Nanobody replacements against a fatty acid-binding protein from Acariformes

Target, the fatty acid-binding protein: MVQFEGKYQLESSENFDEFLKELGVGFILRNLAKTTKPTIEVVKDGDYWVIKTHTSLKTTEIRFKIDEEFDESRMDGKTVKTVVVMDGDNTMVQTQKGDKEVKIIREFSETHLKTTCIVGEITSVRVYKRSV

Starting nanobody, numbered sequentially along the chain: QVKLQESGGGLVQPGESLTLSCAVSVRLDNFLLLGWYRQAPGKQREMVASILINGVTYYLDSVKGRFTVSRDNTKNTVKLQMNSLKPEDTAIYYCNAGDENGELYRNYWGQGTQVTVSS

Modelled complex:
Amino acid sequence: MVQFEGKYQLESSENFDEFLKELGVGFILRNLAKTTKPTIEVVKDGDYWVIKTHTSLKTTEIRFKIDEEFDESRMDGKTVKTVVVMDGDNTMVQTQKGDKEVKIIREFSETHLKTTCIVGEITSVRVYKRSV
Amino acid sequence: QVKLQESGGGLVQPGESLTLSCAVSVRLDNFLLLGWYRQAPGKQREMVASILINGVTYYLDSVKGRFTVSRDNTKNTVKLQMNSLKPEDTAIYYCNAGDENGELYRNYWGQGTQVTVSS
């Protein structure tokens, strides 16, 4: 079983601008995202997983239990049901259920975190290097 | 649920000023970017003025020097001071708040307020 907990630094990003554009993200935030190299921090807190995203401007997080739906804020200001499930022993699959379904597939290894973000026909792949 | 409510629109003559206000139902420091967009009939919505959580501002070139965006964290309001208004500023003005959660970005929109500058 691979260790999920750790810190991961953005190493590569493909098609993220198109993913954000499909979600209706404005030009300012998309430009900021192009130059931002976030650090992802994964922590286990009892039965909860916490995934934090650190940037120079802000730290945000999601907090969840595997297989339990939770409420997550959506771009249109509505709360959507979200669930994270395990796929095999190294992959977390997050699904946001709403008018536009968004899937985030996080594949963990000893050295990297590969994140695949999907909305409609748009796929973005972002790879993070484990730093601790 | 996040709610944005604009006010302050109206009909004015060229050269006059208006102040738009946006009441936000949650703390403003929940958002990475706050600002104003506008949409004129038959045109696409365009960014007018925005302010980052760290205070950095962005303006549409045609409004630079005339418009000022500001935020009041104690009143949870975002304001747009519009001076020297021109007929081409006629549009519906929308308050916008943007944020990120993990690898997703979120936008919230108000219902809009009409600004009409007579020709």
């Amino acid at each position: 079983m691979v260790q999920f907990e750790g810190k991961y630094q953005l190493e590569s990003s493909e098609n993220f601008d198109e993913f954000l554009k499909e979600l209706g993200v404005g030009f300012i935030l998309r430009n900021l995202a192009k130059t931002t190299k976030p650090t992802i921090e994964v922590v286990k807190d009892g039965d909860y997983w916490v995934i934090k995203t650190h940037t120079s401007l802000k730290t945000t997080e999601i907090r969840f239990k595997i297989d339990e739906e939770f409420d997550e804020s959506r771009m249109d200001g509505k709360t959507v049901k979200t669930v994270v499930v395990m796929d095999g022993d190294n992959t977390m699959v997050q699904t946001q259920k709403g008018d536009k379904e968004v899937k985030i597939i996080r594949e963990f290894s000893e050295t990297h975190l590969k994140t695949t973000c999907i909305v409609g026909e748009i796929t973005s792949v972002r790879v993070y290097k484990r730093s601790v | 649920q996040v709610k944005l409510q604009e006010s302050g629109g109206g009909l004015v003559q060229p050269g006059e000023s208006l102040t738009l206000s946006c009441a936000v139902s949650v703390r403003l420091d929940n958002f990475l970017l706050l600002g104003w967009y506008r949409q004129a009939p038959g045109k696409q919505r365009e960014m007018v003025a925005s302010i980052l959580i760290n205070g950095v501002t962005y303006y549409l070139d045609s409004v630079k020097g005339r418009f000022t965006v500001s935020r009041d964290n104690t009143k949870n309001t975002v304001k747009l001071q519009m001076n020297s208004l021109k007929p081409e500023d006629t549009a519906i003005y929308y308050c916008n708040a943007g944020d990120e959660n993990g690898e997703l970005y979120r936008n919230y929109w108000g219902q809009g307020t009409q600004v009409t500058v007579s020709s």

All structures and outcomes here are computed predictions, plausible but not verified by measurement.

1. What does p.Glu103Lys do to the starting nanobody? Prediction: It is predicted to impair binding, so the start remains the working design. Binder Glu103, in CDR3, rests against target Thr115 and Cys117. The variant cannot be placed reliably, but the result suggests that a positive charge suits this spot poorly.

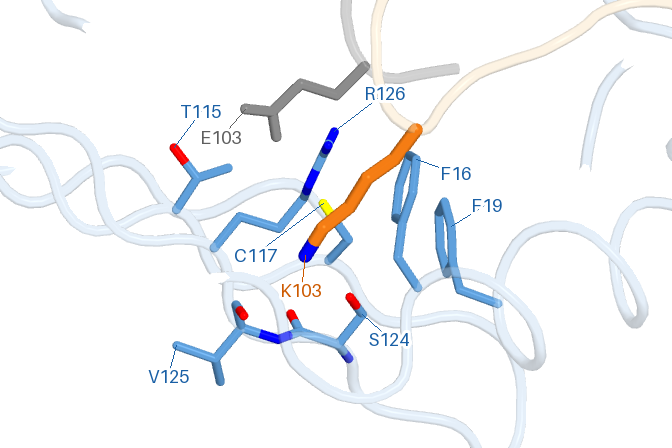
The p.Glu103Lys variant laid onto the earlier pose, with the old side chain gray, the new one orange, and target residues including Thr115, Cys117 and Arg126 blue. Only one of the repeated predictions is pictured each time, with dashes for its possible hydrogen bonds; some don't hold up in repeat predictions, and the text doesn't count them.

2. How does p.Leu33Phe + p.Ser50Gly + p.Glu103Asn fare? Prediction: It comes out behind and is dropped. Binder Leu33 in CDR1 lies against target Ile28 and Leu29, and Ser50 in CDR2 grazes that same Ile28. With no dependable pose, added bulk, added flexibility and the lost charge at binder position 103 all remain possible causes.

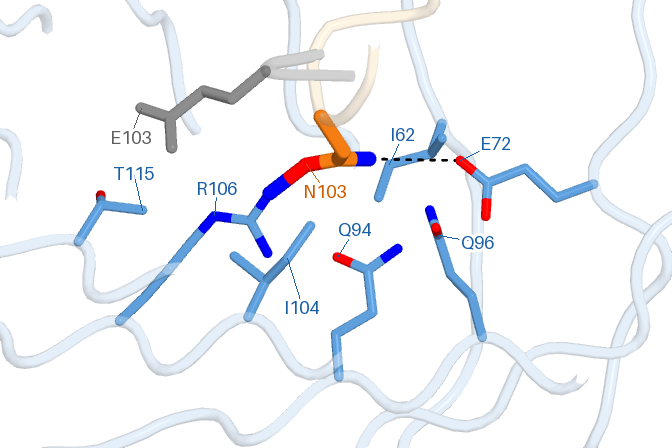
The p.Glu103Asn replacement with target Ile104, Arg106 and Thr115.

3. What follows from p.Tyr105Leu? Prediction: The calculation strongly disfavors it, and tyrosine stays. This CDR3 ring sits among hydrophobic target residues Phe16, Leu20, Val25 and Leu29. Leucine is nonpolar too but may fill the space less well, although its placement is uncertain.

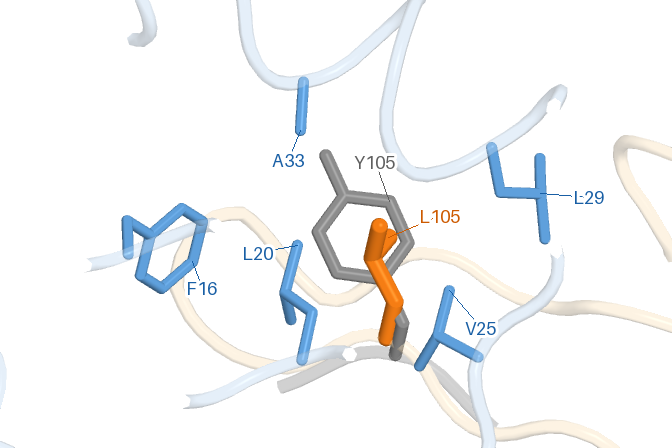
The p.Tyr105Leu replacement amid target Phe16, Leu20, Val25 and Leu29.

4. How does p.Phe31Trp + p.Leu33Asn in CDR1 compare? Prediction: It comes out ahead and becomes the working design. Binder Phe31 only brushes target Lys58, whereas the broader tryptophan lies against target Met75 and Asp76. Binder Asn33 keeps leucine's contacts with target Ile28 and Leu29. Binder Tyr37 gains hydrogen bonds to the target backbone at Phe27 and Ile28, and binder Ser50 settles against Ile28, while binder Asn107 loses its bond to target Gly24. The larger ring may help, but neither replacement is tested alone.

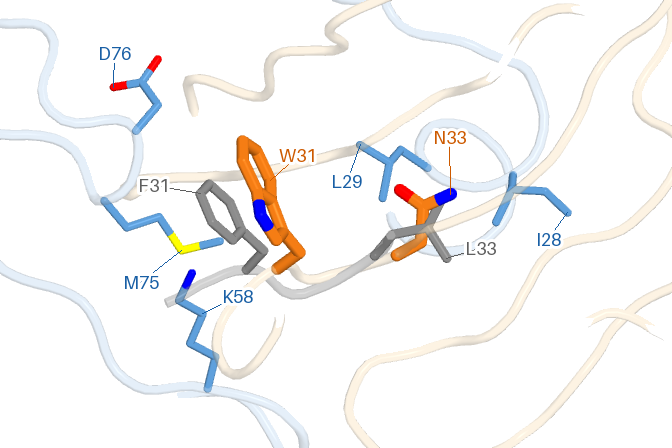
The p.Phe31Trp + p.Leu33Asn pair with target Ile28, Leu29, Met75 and Asp76.

5. What is the effect of p.Ser50Gly + p.Asp99Ile + p.Asn107Arg? Prediction: It is predicted to impair binding greatly and is set aside. In the working design, Ser50 touches target Ile28, Asp99 in CDR3 forms a salt bridge with target Lys58, and Asn107 hydrogen-bonds to the backbone of target Gly26. Isoleucine cannot form that bridge, but without a trustworthy pose the cause stays open.

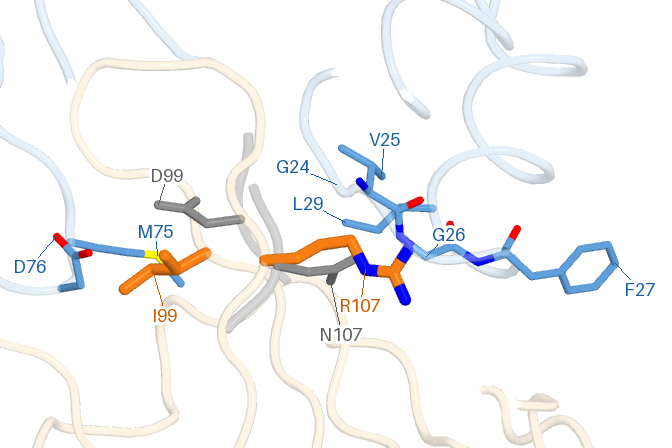
The p.Asp99Ile + p.Asn107Arg replacements laid onto the earlier pose, with target Val25, Gly26 and Met75.

6. Does p.Asn54Arg help or hinder? Prediction: It is disfavored, so asparagine remains. Binder Asn54 in CDR2 leans on target Leu57. A long, charged side chain may suit that nonpolar neighbor poorly, though no clear arrangement emerges to confirm it.

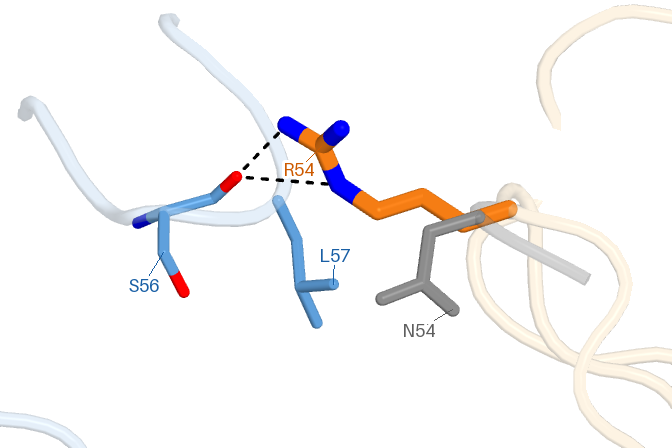
The p.Asn54Arg replacement beside target Ser56 and Leu57.

7. Where does p.Val26Ile + p.Asp99Gly land? Prediction: It falls behind the working design, which stands. Binder position 26 in CDR1 touches target Asp76 with either side chain. Binder Gly99 loses the salt bridge to target Lys58 and merely skims target Leu29 and Met75, while binder Glu103 leaves target Cys117. The missing bridge is a likely cause, though this round does not isolate it.

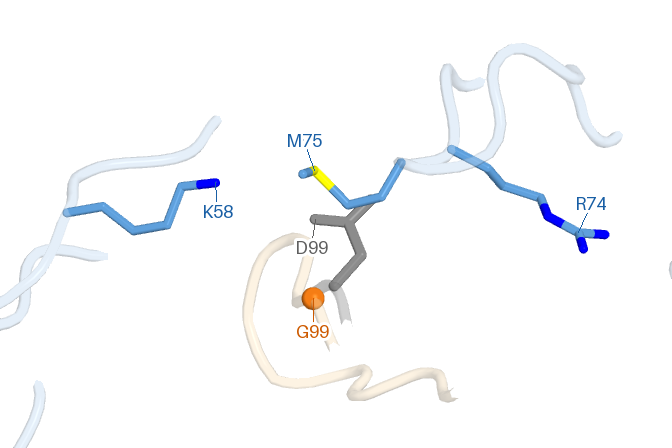
The p.Asp99Gly replacement with target Lys58, Arg74 and Met75.

8. What happens with p.Asp99Met + p.Glu103Asp + p.Asn107Asp? Prediction: The set is heavily disfavored and discarded. Glu103 in the working design forms a salt bridge with target Arg126 and a hydrogen bond with target Tyr128. The shorter aspartate may not reach them, and methionine cannot pair with the charge of target Lys58. These are inferences, since the variant's position is unresolved.

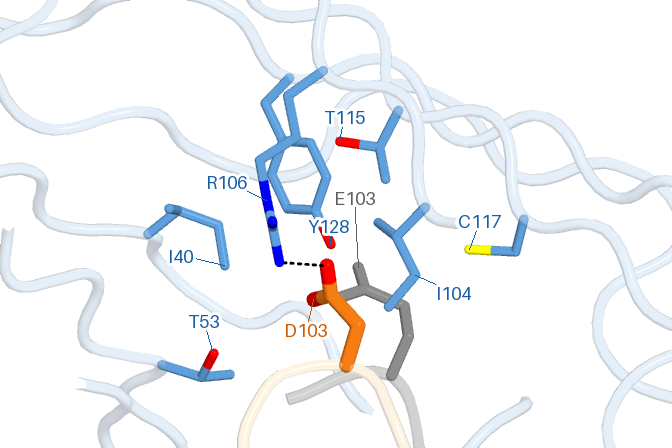
The p.Glu103Asp replacement with target Arg106, Cys117 and Tyr128.

9. How does the calculation treat p.Leu32Pro + p.Glu100Ile + p.Gly102Asp? Prediction: It comes out far behind and is dropped. Binder Leu32 in CDR1 nestles against target Leu29, Leu32 and Leu57. In CDR3, Glu100 grazes target Lys58 and Thr60, and the Gly102 backbone hydrogen-bonds to that threonine. Proline could distort its loop and aspartate could crowd glycine's space, but there is no reliable structure to check.

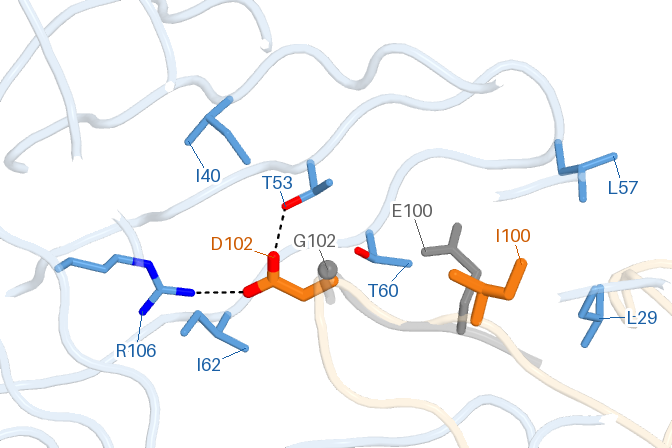
The p.Glu100Ile + p.Gly102Asp replacements with target Thr53, Leu57 and Thr60.

10. What does p.Asn101Tyr + p.Leu104Ile + p.Asn107Asp do in CDR3? Prediction: It is predicted to improve binding greatly and becomes the working design. Binder Asn101 hydrogen-bonds to target Thr60 and Glu72; tyrosine instead bonds to the backbone of target Glu61 and spreads over Glu61, Ile62, Glu72 and Arg74. Binder Ile104 stays on target Phe19 and exchanges target Val102 for target Ile104. Binder Asp107 keeps the bond to target Gly26 while shifting from target Val25 to Leu29. Binder Glu100 also gains a hydrogen bond to target Thr60. The ring's broad contact plausibly contributes, but the credit belongs to the set.

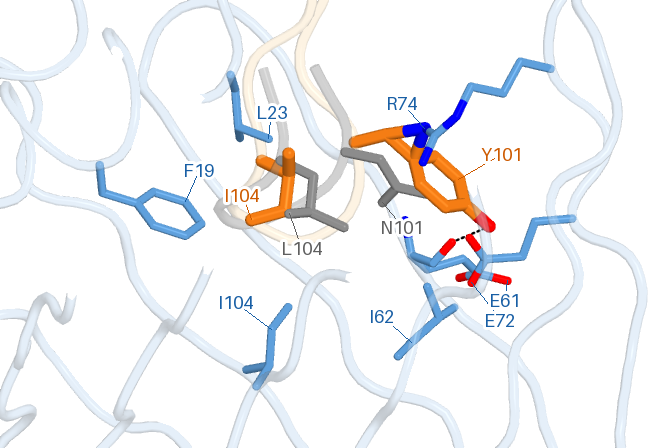
The p.Asn101Tyr + p.Leu104Ile replacements with target Phe19, Glu61, Ile62 and Glu72.

11. What comes of p.Asp29Ser? Prediction: It comes out about level and is not carried forward. Neither side chain at this CDR1 position holds a lasting contact with the target, which probably explains the indifference.

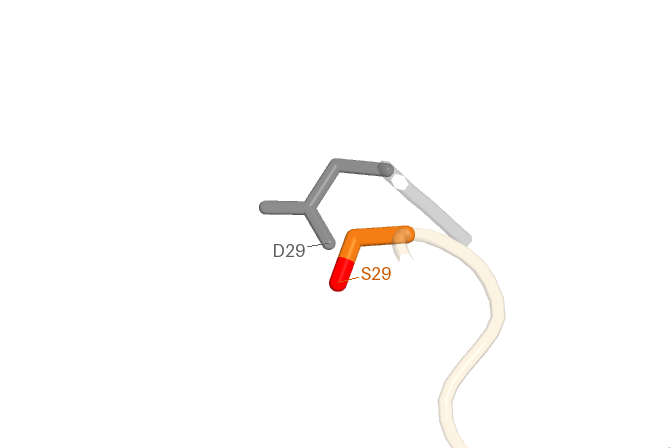
The p.Asp29Ser replacement, with no target residue near enough to draw.

12. How does p.Tyr101Glu + p.Asp107Asn compare? Prediction: The calculation disfavors it, leaving the working design unchanged. Binder Glu101 gains a salt bridge with target Arg74 but gives up the ring's contacts with target Glu61, Ile62 and Glu72. Binder Asn107 still bonds to target Gly26. A charge pair may be worth less here than broad packing, although both replacements could contribute.

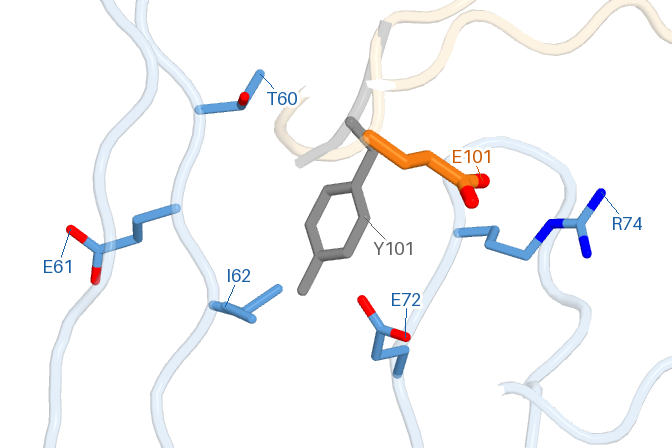
The p.Tyr101Glu replacement with target Glu61, Ile62, Glu72 and Arg74.

13. Does p.Tyr58Phe + p.Tyr105Trp help or hinder? Prediction: It is predicted to impair binding severely and is not kept. Binder position 58 in CDR2 stays against target Ile28. Binder Trp105 retains tyrosine's partners and adds target Leu32, but binder Asn33, Tyr101 and Glu103 lose target Ile28, Ile62 and Ile40, respectively. The larger ring may displace its neighbors, though the hydroxyl lost at position 58 could matter too.

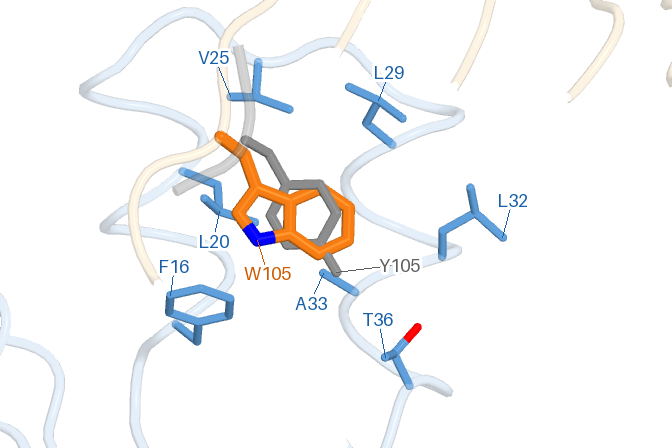
The p.Tyr105Trp replacement amid target Phe16, Leu20, Leu29 and Leu32.

14. What is the effect of p.Tyr105Pro? Prediction: It comes out behind, and tyrosine stays. Proline still touches target Leu20, Val25 and Leu29 but no longer reaches Phe16 or Ala33, suggesting an underfilled pocket. Binder Arg106 also ends up near target Arg74, where like charges may repel.

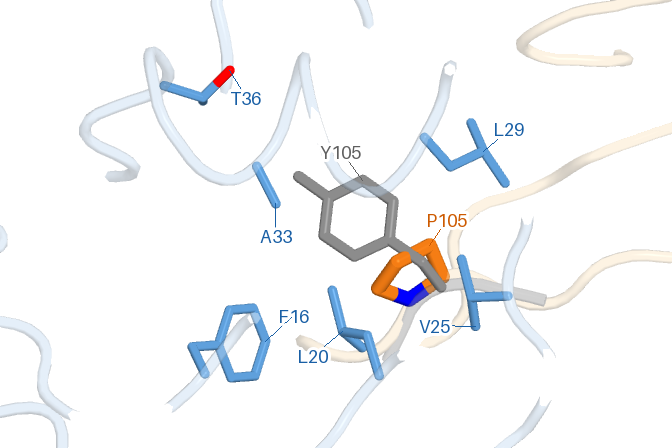
The p.Tyr105Pro replacement with target Phe16, Leu20, Val25 and Ala33.

15. How does p.Glu100Leu fare? Prediction: It is favored by the calculation and joins the working design. Leucine trades glutamate's hydrogen bond to target Thr60 for packing against the same residue. Binder Val2, Leu32 and Asn33 gain contacts with target Met75, Leu32 and Leu29, respectively, while some others lapse, including binder Tyr101 with target Arg74. A nonpolar side chain may be easier to bury here than a charge.

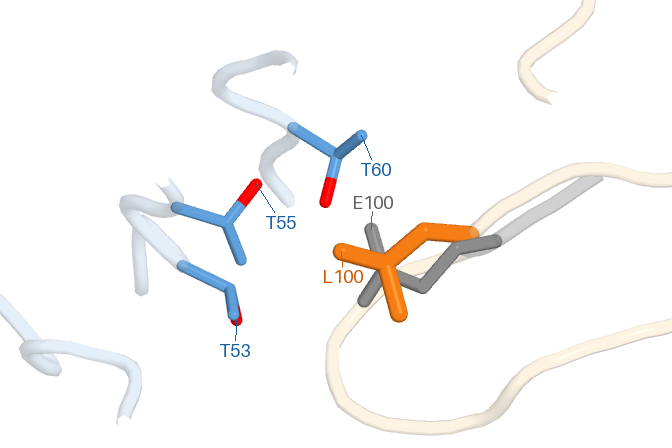
The p.Glu100Leu replacement beside target Thr53, Thr55 and Thr60.

16. What happens with p.Tyr105Arg? Prediction: It falls far behind and is rejected. Arginine lies along target Leu20, Val25, Leu29 and Ala33 but misses Phe16, and binder Gly102 loses its backbone hydrogen bond to target Thr53. Putting a charge in this hydrophobic pocket is probably costly.

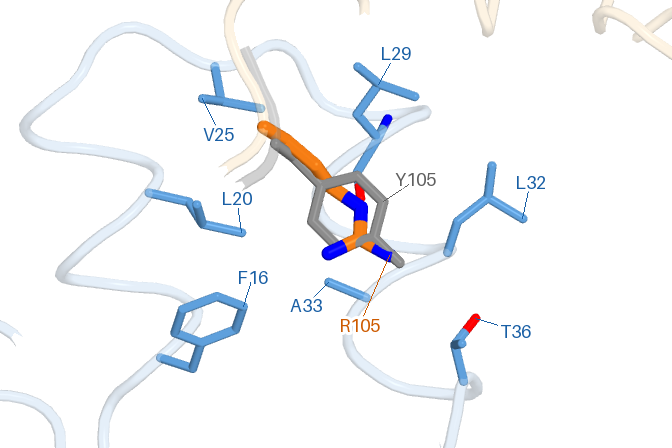
The p.Tyr105Arg replacement amid target Phe16, Leu20, Leu29 and Ala33.

The best design carries p.Phe31Trp + p.Leu33Asn + p.Glu100Leu + p.Asn101Tyr + p.Leu104Ile + p.Asn107Asp. It comes out far ahead of the start in the prediction, with a confidently modelled interface.

Its sequence: QVKLQESGGGLVQPGESLTLSCAVSVRLDNWLNLGWYRQAPGKQREMVASILINGVTYYLDSVKGRFTVSRDNTKNTVKLQMNSLKPEDTAIYYCNAGDLYGEIYRDYWGQGTQVTVSS

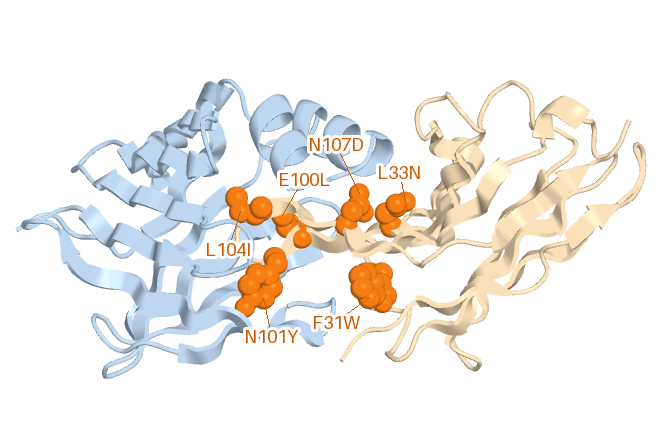
The whole final complex, with the target pale blue, the binder pale orange and side chains that differ from the start as orange spheres.

The predictions favor a binder whose CDR3 carries much of the interface. They prefer tyrosine at 105, against target Phe16, Leu20, Leu29 and Ala33, over every alternative tried. They also favor keeping the binder's acidic Asp99 and Glu103, which in the best design pair with target Lys58 and Arg106, and placing a nonpolar leucine at 100 against target Thr60. Binder Gly102 remains, its backbone bonded to target Thr53 and Thr60.

Aromatic Tyr101, hydrophobic Ile104 and hydrogen-bonding Asp107 in the binder are supported only as a group. The same holds for Trp31 and Asn33 in CDR1, which cover target Met75 and the helical Ile28 and Leu29. The calculations argue against positive charge at binder positions 54, 103 and 105, against smaller side chains at 105, and, less directly, against a larger ring there or removal of the acid at 99.